Interviewer: How does a small protein grip a site made mostly of β-strands, where backbone groups need hydrogen-bond partners and greasy side chains need cover? Our target is a DUF4318 domain-containing protein from the Terrabacteria group.

The target sequence: MTEPTYILIRESSNESGYTAHPFPTETSAYAAMDCMVESDTAAIETTYHLSPRVEQVSSYKTQLIFDTIIAESDMTVKITYSVYAIEK

The starting minibinder, 92 residues long: DEKSLTFTTRDGDVLTFRFFQDEDDDDLNVLRATDEDDGEVLSTNAFRRDDDPGRKAAIFTVDDDTYVAVADGDPASGDFGDVELTVYRLLN

Backbone model:
Amino acid sequence: MTEPTYILIRESSNESGYTAHPFPTETSAYAAMDCMVESDTAAIETTYHLSPRVEQVSSYKTQLIFDTIIAESDMTVKITYSVYAIEK
Amino acid sequence: DEKSLTFTTRDGDVLTFRFFQDEDDDDLNVLRATDEDDGEVLSTNAFRRDDDPGRKAAIFTVDDDTYVAVADGDPASGDFGDVELTVYRLLN
């Protein structure tokens, strides 16, 4: 049993709050980020019928970005994934 | 019903996290951080119960340190007893 040393934080501009996912290693946190980006991309394509843009904002931060209409309003949705080292 | 955790920051501030069902909207769960000494609300995050059973989180900064509180568990039945609250400090 290994104490987590890294955390993956996911935030979406059209949702309130965050989700956070601790991991025992930096490698496992970034692997999880890649999996979430793929999963969220597929969900966006299914739900909105468009391909989001993927941007590396920095070495520890990735964004999915797309424009759509939600509740009759034009919106830019950004999903941000960030990895940080942590202590408990 | 709720789950709470009280912890002390690196600089000695005493904070409480609460994870609880909203009083006015029973489809919302709220994760809220409060400074125990003056009752100041430092963070409030609301989550729909049917959106995502994953690990809900709140992030806040106190005395130049950033903390993330994670609520792990699904209180779909309104039972917060199985929810686990953990606080981590983000490192630079």

Designer: The binder's fifth strand pairs with target Tyr18 and Ala20, and its seventh strand and tail with target Glu87 and Ala85. All structures and binding effects here are computed, not measured, and may be mistaken. Each candidate is compared with the parent, the best design so far. Swapped residues are always the binder's, and the partners they touch are the target's.

Interviewer: Ala46 makes a backbone hydrogen bond to Ser16, and Phe47 rests on Gly17. With Ala46Thr and Phe47Tyr, do we lose affinity?

Designer: No, predicted affinity is kept. Both contacts survive, and Tyr47 adds a hydrogen bond to the Tyr18 backbone, perhaps only repaying the cost of shedding water. The parent stays.

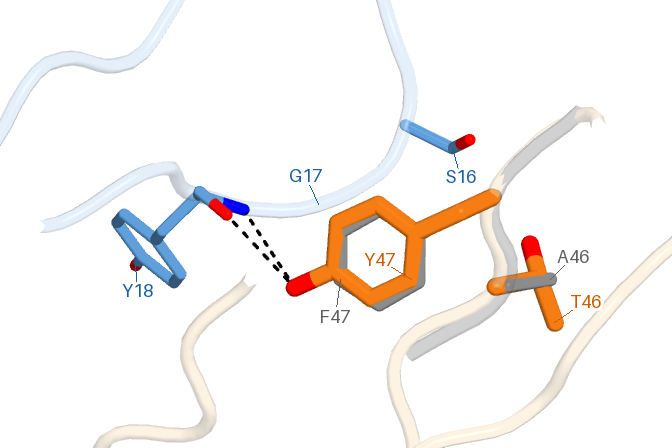
Phe47Tyr and Ala46Thr beside target Ser16, Gly17 and Tyr18, with old side chains gray, new ones orange and target residues blue. In every panel, a dashed line is a polar contact in that particular model; the text counts only contacts that most of the models share.

Interviewer: Lys56 grazes Tyr18, and Leu90 lies against Tyr84. Would Lys56Met with Leu90Tyr hold the target more firmly?

Designer: No, far less firmly in the model. The binder docks differently, with Tyr90 on Ile7 and Pro22 and Met56 just reaching Ala85. Tyrosine may not fit leucine's place, though either swap could be responsible.

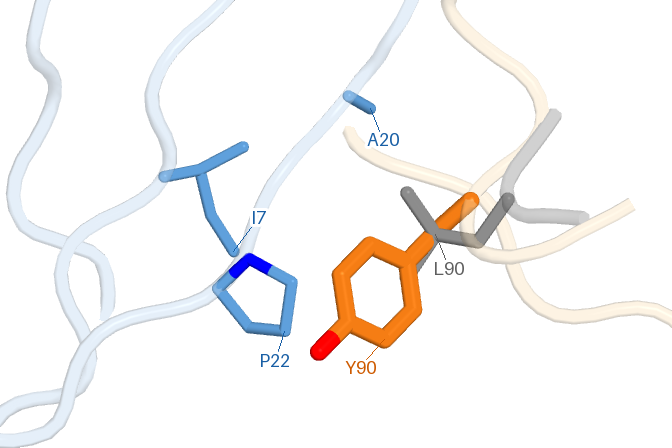
Leu90Tyr with target Ile7, Ala20 and Pro22.

Interviewer: Val87 only brushes Lys88. Does Val87Thr, with Ala46Thr at the Ser16 contact and Leu90Phe at Tyr84, strengthen or weaken the complex?

Designer: Neither, by prediction. Phe90 spreads over Ile9, Tyr84 and Ile86, Thr46 adds a hydrogen bond to Ser16, and Thr87 remains marginal. A nonpolar ring seems to fit here, but the extra contacts don't displace the parent.

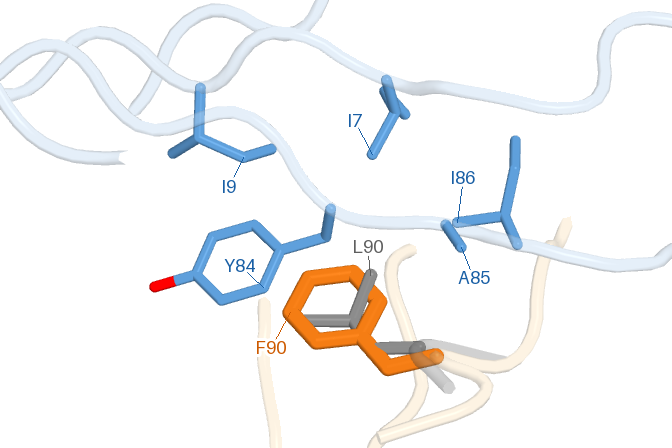
Leu90Phe with target Ile7, Ile9, Tyr84, Ala85 and Ile86.

Interviewer: Ala57 pairs with Tyr18 and nestles against residues 18 to 20. Tyr88 touches Pro4, Ile7, Pro22, Ile86 and Lys88. Leu91 pairs with Ala85 and covers residues 85 to 87. What do you expect from Ala57Trp, Tyr88Asp and Leu91Val?

Designer: Binding is predicted to weaken, and the modelled binder shifts. Trp57 gives up its pairing and moves onto Pro4, Ile7 and Pro22. Asp88 keeps only Ile86, while Val91 loses it. A small carboxylate is presumably poor cover for that greasy patch.

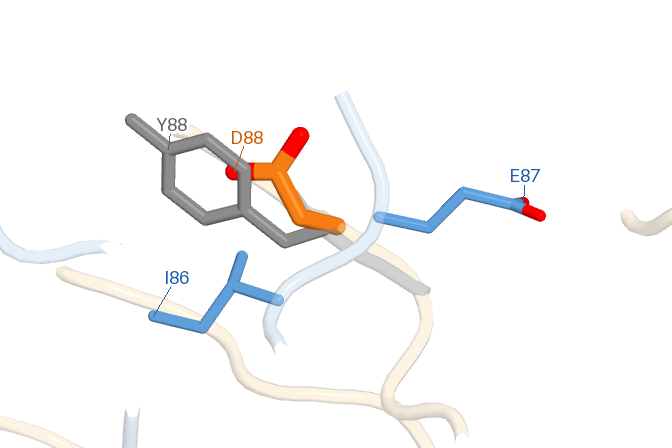
Tyr88Asp with target Ile86 and Glu87.

Interviewer: Arg55 pairs with the Ala20 backbone and leans on Pro22. Do we lose affinity with Arg55Thr, plus Ala46Ser at Ser16 and Ala57Phe at Tyr18?

Designer: Yes, predicted affinity falls sharply. Phe57 still touches residues 18 to 20, but both backbone pairings on this strand vanish, and Ser46 lets go. The bulky ring may wedge the strands apart.

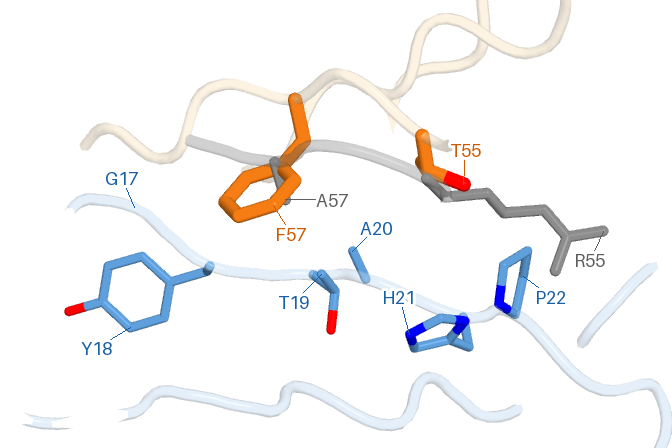
Ala57Phe and Arg55Thr along target Gly17 to Pro22.

Interviewer: Arg89 pairs with Glu87 and forms a salt bridge to it. Would Arg89Gln hold more firmly, alongside Val87Ile near Lys88 and Tyr88Phe on the Ile7 patch?

Designer: No, the predicted hold is much weaker, in another orientation. All three end up near Tyr18, with Phe88 also meeting Ile9 and Glu11. Losing the salt bridge or the tyrosine hydroxyl could matter, but we can't separate them.

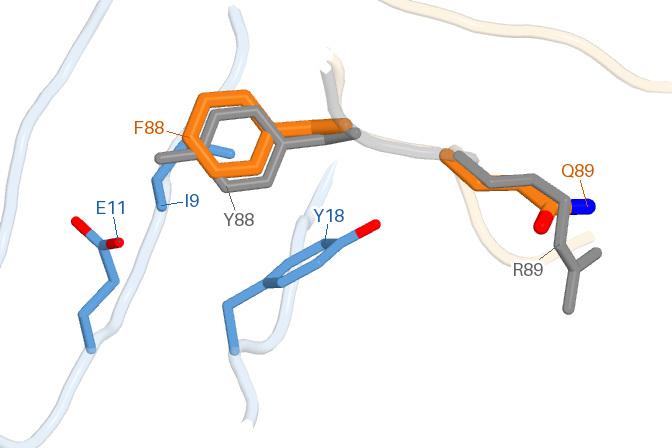
Tyr88Phe and Arg89Gln with target Ile9, Glu11 and Tyr18.

Interviewer: Do Ala57Val and Arg89Ile, at the Tyr18 and Glu87 pairings, strengthen or weaken the complex?

Designer: They weaken the modelled complex greatly. Ile89 keeps its pairing but cannot form a salt bridge. Val57 loses its pairing, and the fourth strand releases Ser16 and Gly17. Even valine may be too bulky at 57.

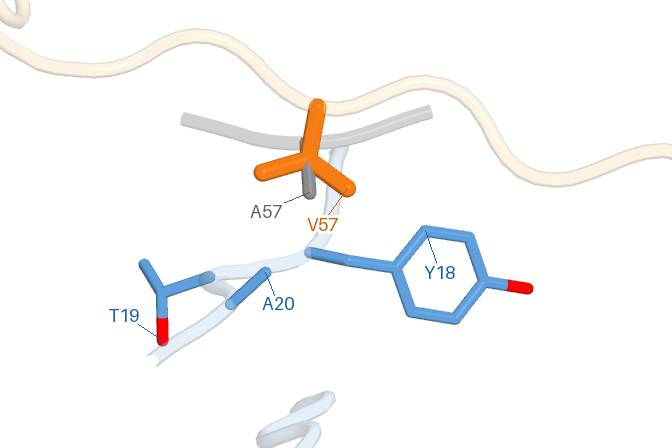
Ala57Val with target Tyr18, Thr19 and Ala20.

Interviewer: What about Ala46Met, Arg55His and Arg89Gly, at the backbone bonds to Ser16, Ala20 and Glu87?

Designer: They are expected to weaken binding. The binder settles elsewhere, with His55 on Tyr60 and Tyr84, Gly89 bonded to Tyr18 and Met46 grazing Glu87. Glycine removes the charge and makes a strand floppier, which may explain the move.

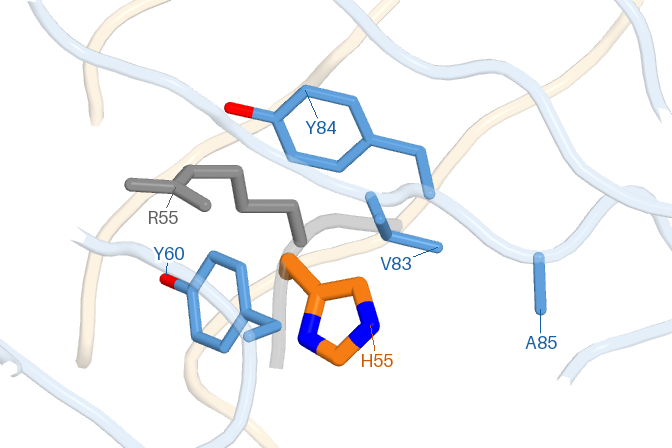
Arg55His with target Tyr60, Val83, Tyr84 and Ala85.

Interviewer: Ile59 sits on Ile9 and Tyr18. If we make Ile59Trp, with Arg55Asn at Ala20 and Pro22, do we lose affinity?

Designer: No, computed affinity holds level, so the parent stays. Trp59 extends to Tyr84. Asn55 keeps the pairing, adds a side-chain bond to the Ala20 backbone and touches His21. Position 59 appears roomy, and 55 seems not to need a charge.

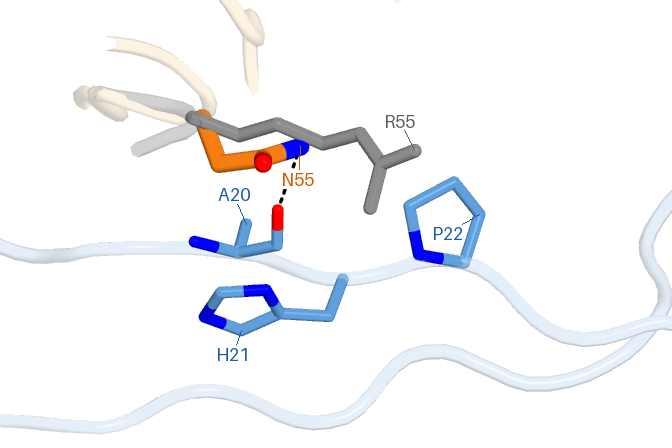
Arg55Asn with target Ala20, His21 and Pro22.

Interviewer: Would Ala46Asn at Ser16, with Ile59Val at Ile9 and Tyr18, hold more firmly?

Designer: Yes, more firmly by prediction, and this candidate becomes the parent. Both positions keep the same partners, so their contacts don't explain the gain. Binder Leu90 now also reaches Ile9, which might reflect a closer fit.

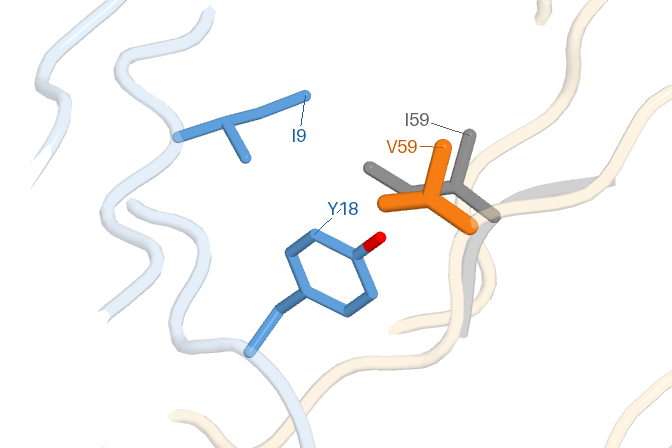
Ile59Val with target Ile9 and Tyr18.

Interviewer: Phe47 touches Gly17, Tyr88 covers the Ile7 patch, and Leu90 meets Ile9 and Tyr84. Do Phe47Met, Tyr88Asp and Leu90Phe strengthen or weaken the complex?

Designer: They are predicted to weaken it severely, leaving no reliable binding arrangement. Phe90 is tolerated in an earlier candidate, whereas both candidates with Asp88 suffer. I suspect the aspartate, though Met47 could contribute.

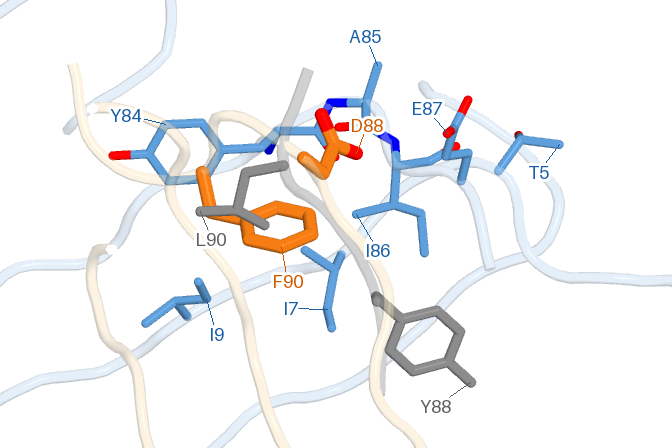
Tyr88Asp and Leu90Phe with target Ile7, Ile9 and Tyr84 to Glu87.

Interviewer: What do you expect from Val59Thr, at Ile9 and Tyr18, with Arg89Pro at the Glu87 pairing?

Designer: Predicted binding is far weaker. The model docks another way, with Thr59 on Ile86 and Pro89 on Tyr18. Proline lacks the backbone NH that this pairing likely needs, and threonine brings a hydroxyl to a nonpolar contact.

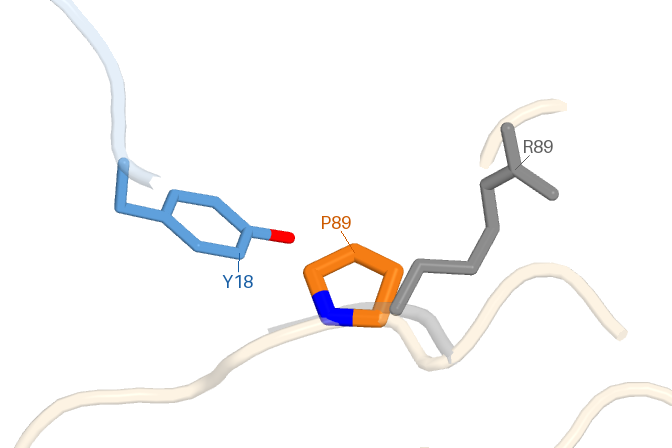
Arg89Pro with target Tyr18.

Interviewer: Ala57 fits against residues 18 to 20, and Leu90 against Ile9 and Tyr84. With Ala57Gly and Leu90Tyr, do we lose affinity?

Designer: Yes, predicted affinity falls. Gly57 keeps the pairing but loses the packing. Tyr90 trades Ile9 for Ile86, and binder Tyr88 leaves Ile7. Alanine's methyl may fill a small space, and tyrosine's hydroxyl may be unwelcome at 90.

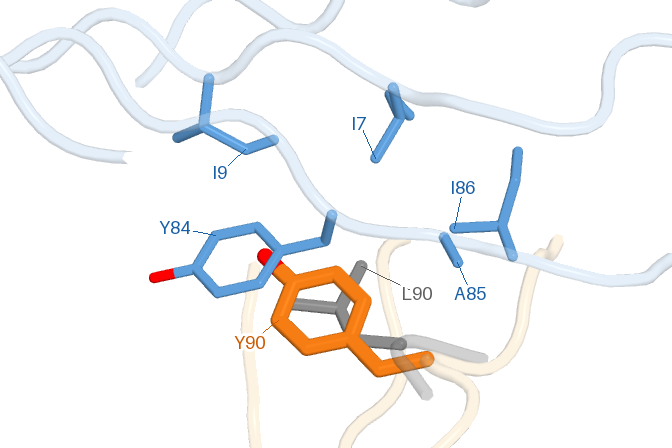
Leu90Tyr with target Ile7, Ile9 and Tyr84 to Ile86.

Interviewer: Would Asn46Asp at Ser16, Val87Leu near Lys88, and Leu90His at Ile9 and Tyr84 hold more firmly?

Designer: No, far less firmly by prediction, and the binder can't be placed with confidence. Histidine puts polar atoms on a greasy surface, and aspartate adds charge to an already acidic pair of proteins. Any of the three swaps might contribute.

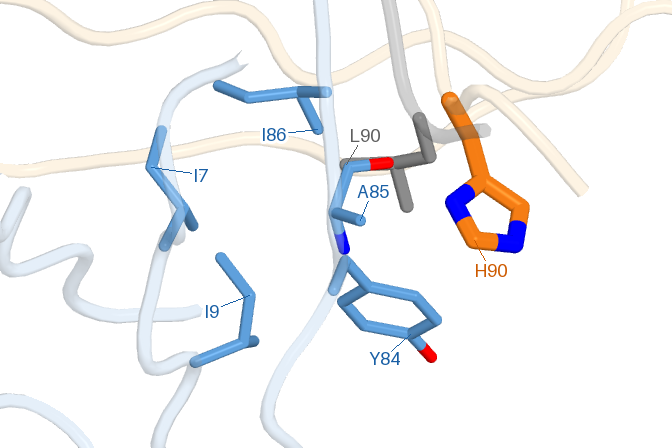
Leu90His with target Ile7, Ile9 and Tyr84 to Ile86.

Interviewer: Do Asn46Ser and Arg55Pro, at the backbone bonds to Ser16 and Ala20, strengthen or weaken the complex?

Designer: Neither, in the model, and the parent stays. Both bonds persist, and Pro55 touches His21 instead of Pro22. Position 55 presumably pairs through its carbonyl oxygen, which proline retains.

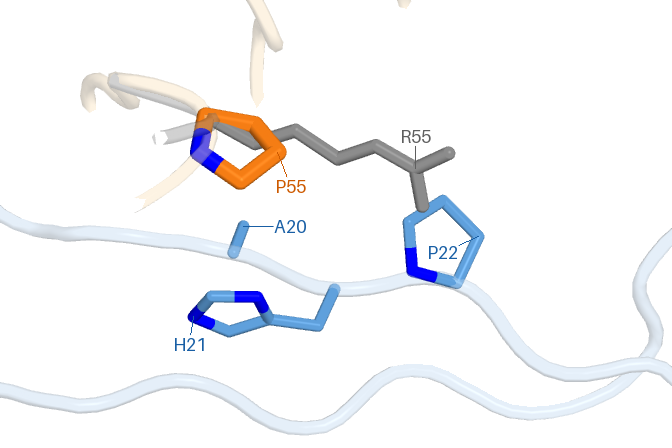
Arg55Pro with target Ala20, His21 and Pro22.

Interviewer: Arg55 meets Ala20 and Pro22, Lys56 grazes Tyr18, and Arg89 bridges to Glu87. What do you expect from Arg55His, Lys56Leu and Arg89His?

Designer: They are predicted to strengthen binding, making this the parent. His55 lies against Thr19 and His21, with a side-chain bond to the Ala20 backbone replacing the pairing. Leu56 covers Gly17, and His89 both pairs with and hydrogen-bonds to Glu87. Binder Asn45 takes over Ser16 from Asn46, and binder Val70 reaches Ala20. Shorter side chains may seat more snugly, but the credit belongs to the set.

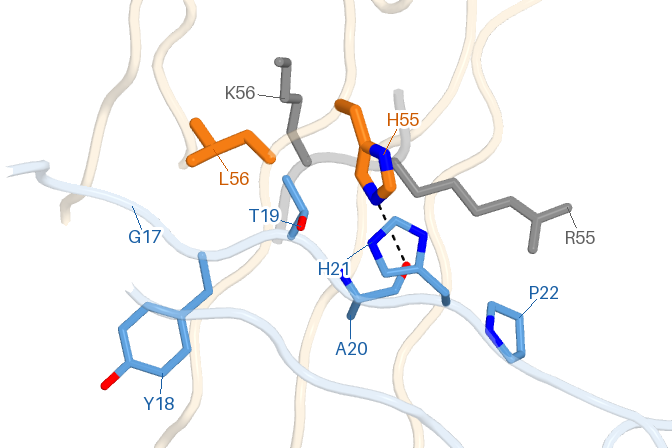
Arg55His and Lys56Leu along target Gly17 to Pro22.

Interviewer: His55 now touches residues 19 to 21, while Val87 still skims Lys88. With His55Ala and Val87Leu, do we lose affinity?

Designer: Yes, a great deal by prediction. Ala55 makes only glancing contact, Leu87 has no steady partner, and binder Asn45 and Leu56 lose their holds. The missing ring is a plausible cause, but Leu87 appears in both this and an earlier large loss, and may suit its strand less well than valine.

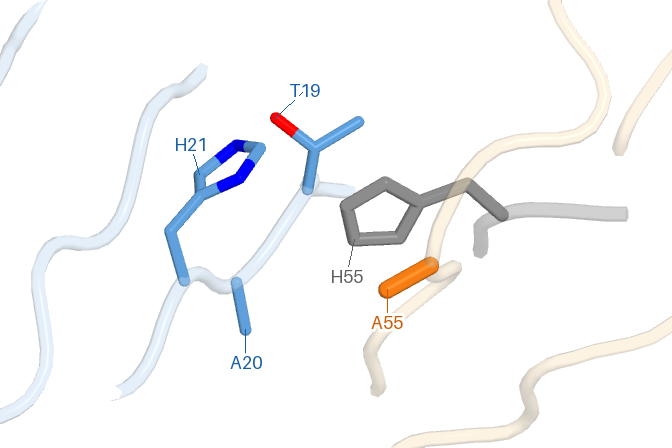
His55Ala with target Thr19, Ala20 and His21.

Interviewer: Asp35 has no steady partner, and His89 holds Glu87. Would Asp35Val with His89Arg hold more firmly?

Designer: No, less firmly in the model. The salt bridge returns, but packing against Glu87 goes, and binder Asn45 releases Ser16. Val35 makes no steady contact either. Histidine's fit may outweigh arginine's charge, unless Val35 acts indirectly through the fold.

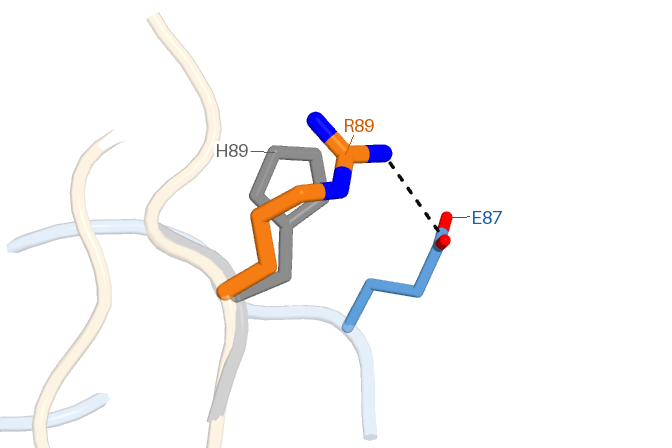
His89Arg with target Glu87.

Interviewer: Which design comes out best overall?

Designer: The one carrying Ala46Asn, Ile59Val, Arg55His, Lys56Leu and Arg89His. It is predicted to bind far better than the start, with a confidently modelled interface.

Its sequence: DEKSLTFTTRDGDVLTFRFFQDEDDDDLNVLRATDEDDGEVLSTNNFRRDDDPGHLAAVFTVDDDTYVAVADGDPASGDFGDVELTVYHLLN

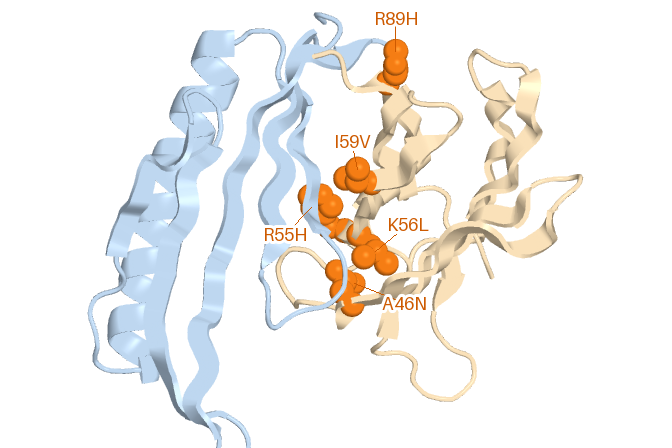
The final complex, with the target pale blue, the binder pale orange and side chains that differ from the start as orange spheres.

Interviewer: So what does this target want from a binder?

Designer: The predictions favor backbone pairing along two strands, with nonpolar cover between them. Binder positions 57, 89 and 91 pair with target Tyr18, Glu87 and Ala85, while binder Thr44 and Asn45 bond to the target's loop at Gly17 and Ser16.

On the binder, they favor alanine at 57, tyrosine at 88 over the target's Ile7 patch, and nonpolar side chains at 59 and 90, with valine and leucine in the best design. Histidine at 89 offers target Glu87 both a hydrogen bond and packing. His55 and Leu56 accompany it, though 55 also tolerates asparagine or proline.

Most swaps come in groups, so the warnings are tentative. The predictions disfavor anything larger or smaller than alanine at 57, aspartate at 88, polar rings at 90, leucine at 87, and proline, glycine or isoleucine at 89. Extra contacts alone don't ensure better predicted binding, and the candidates that improve keep both strands in register.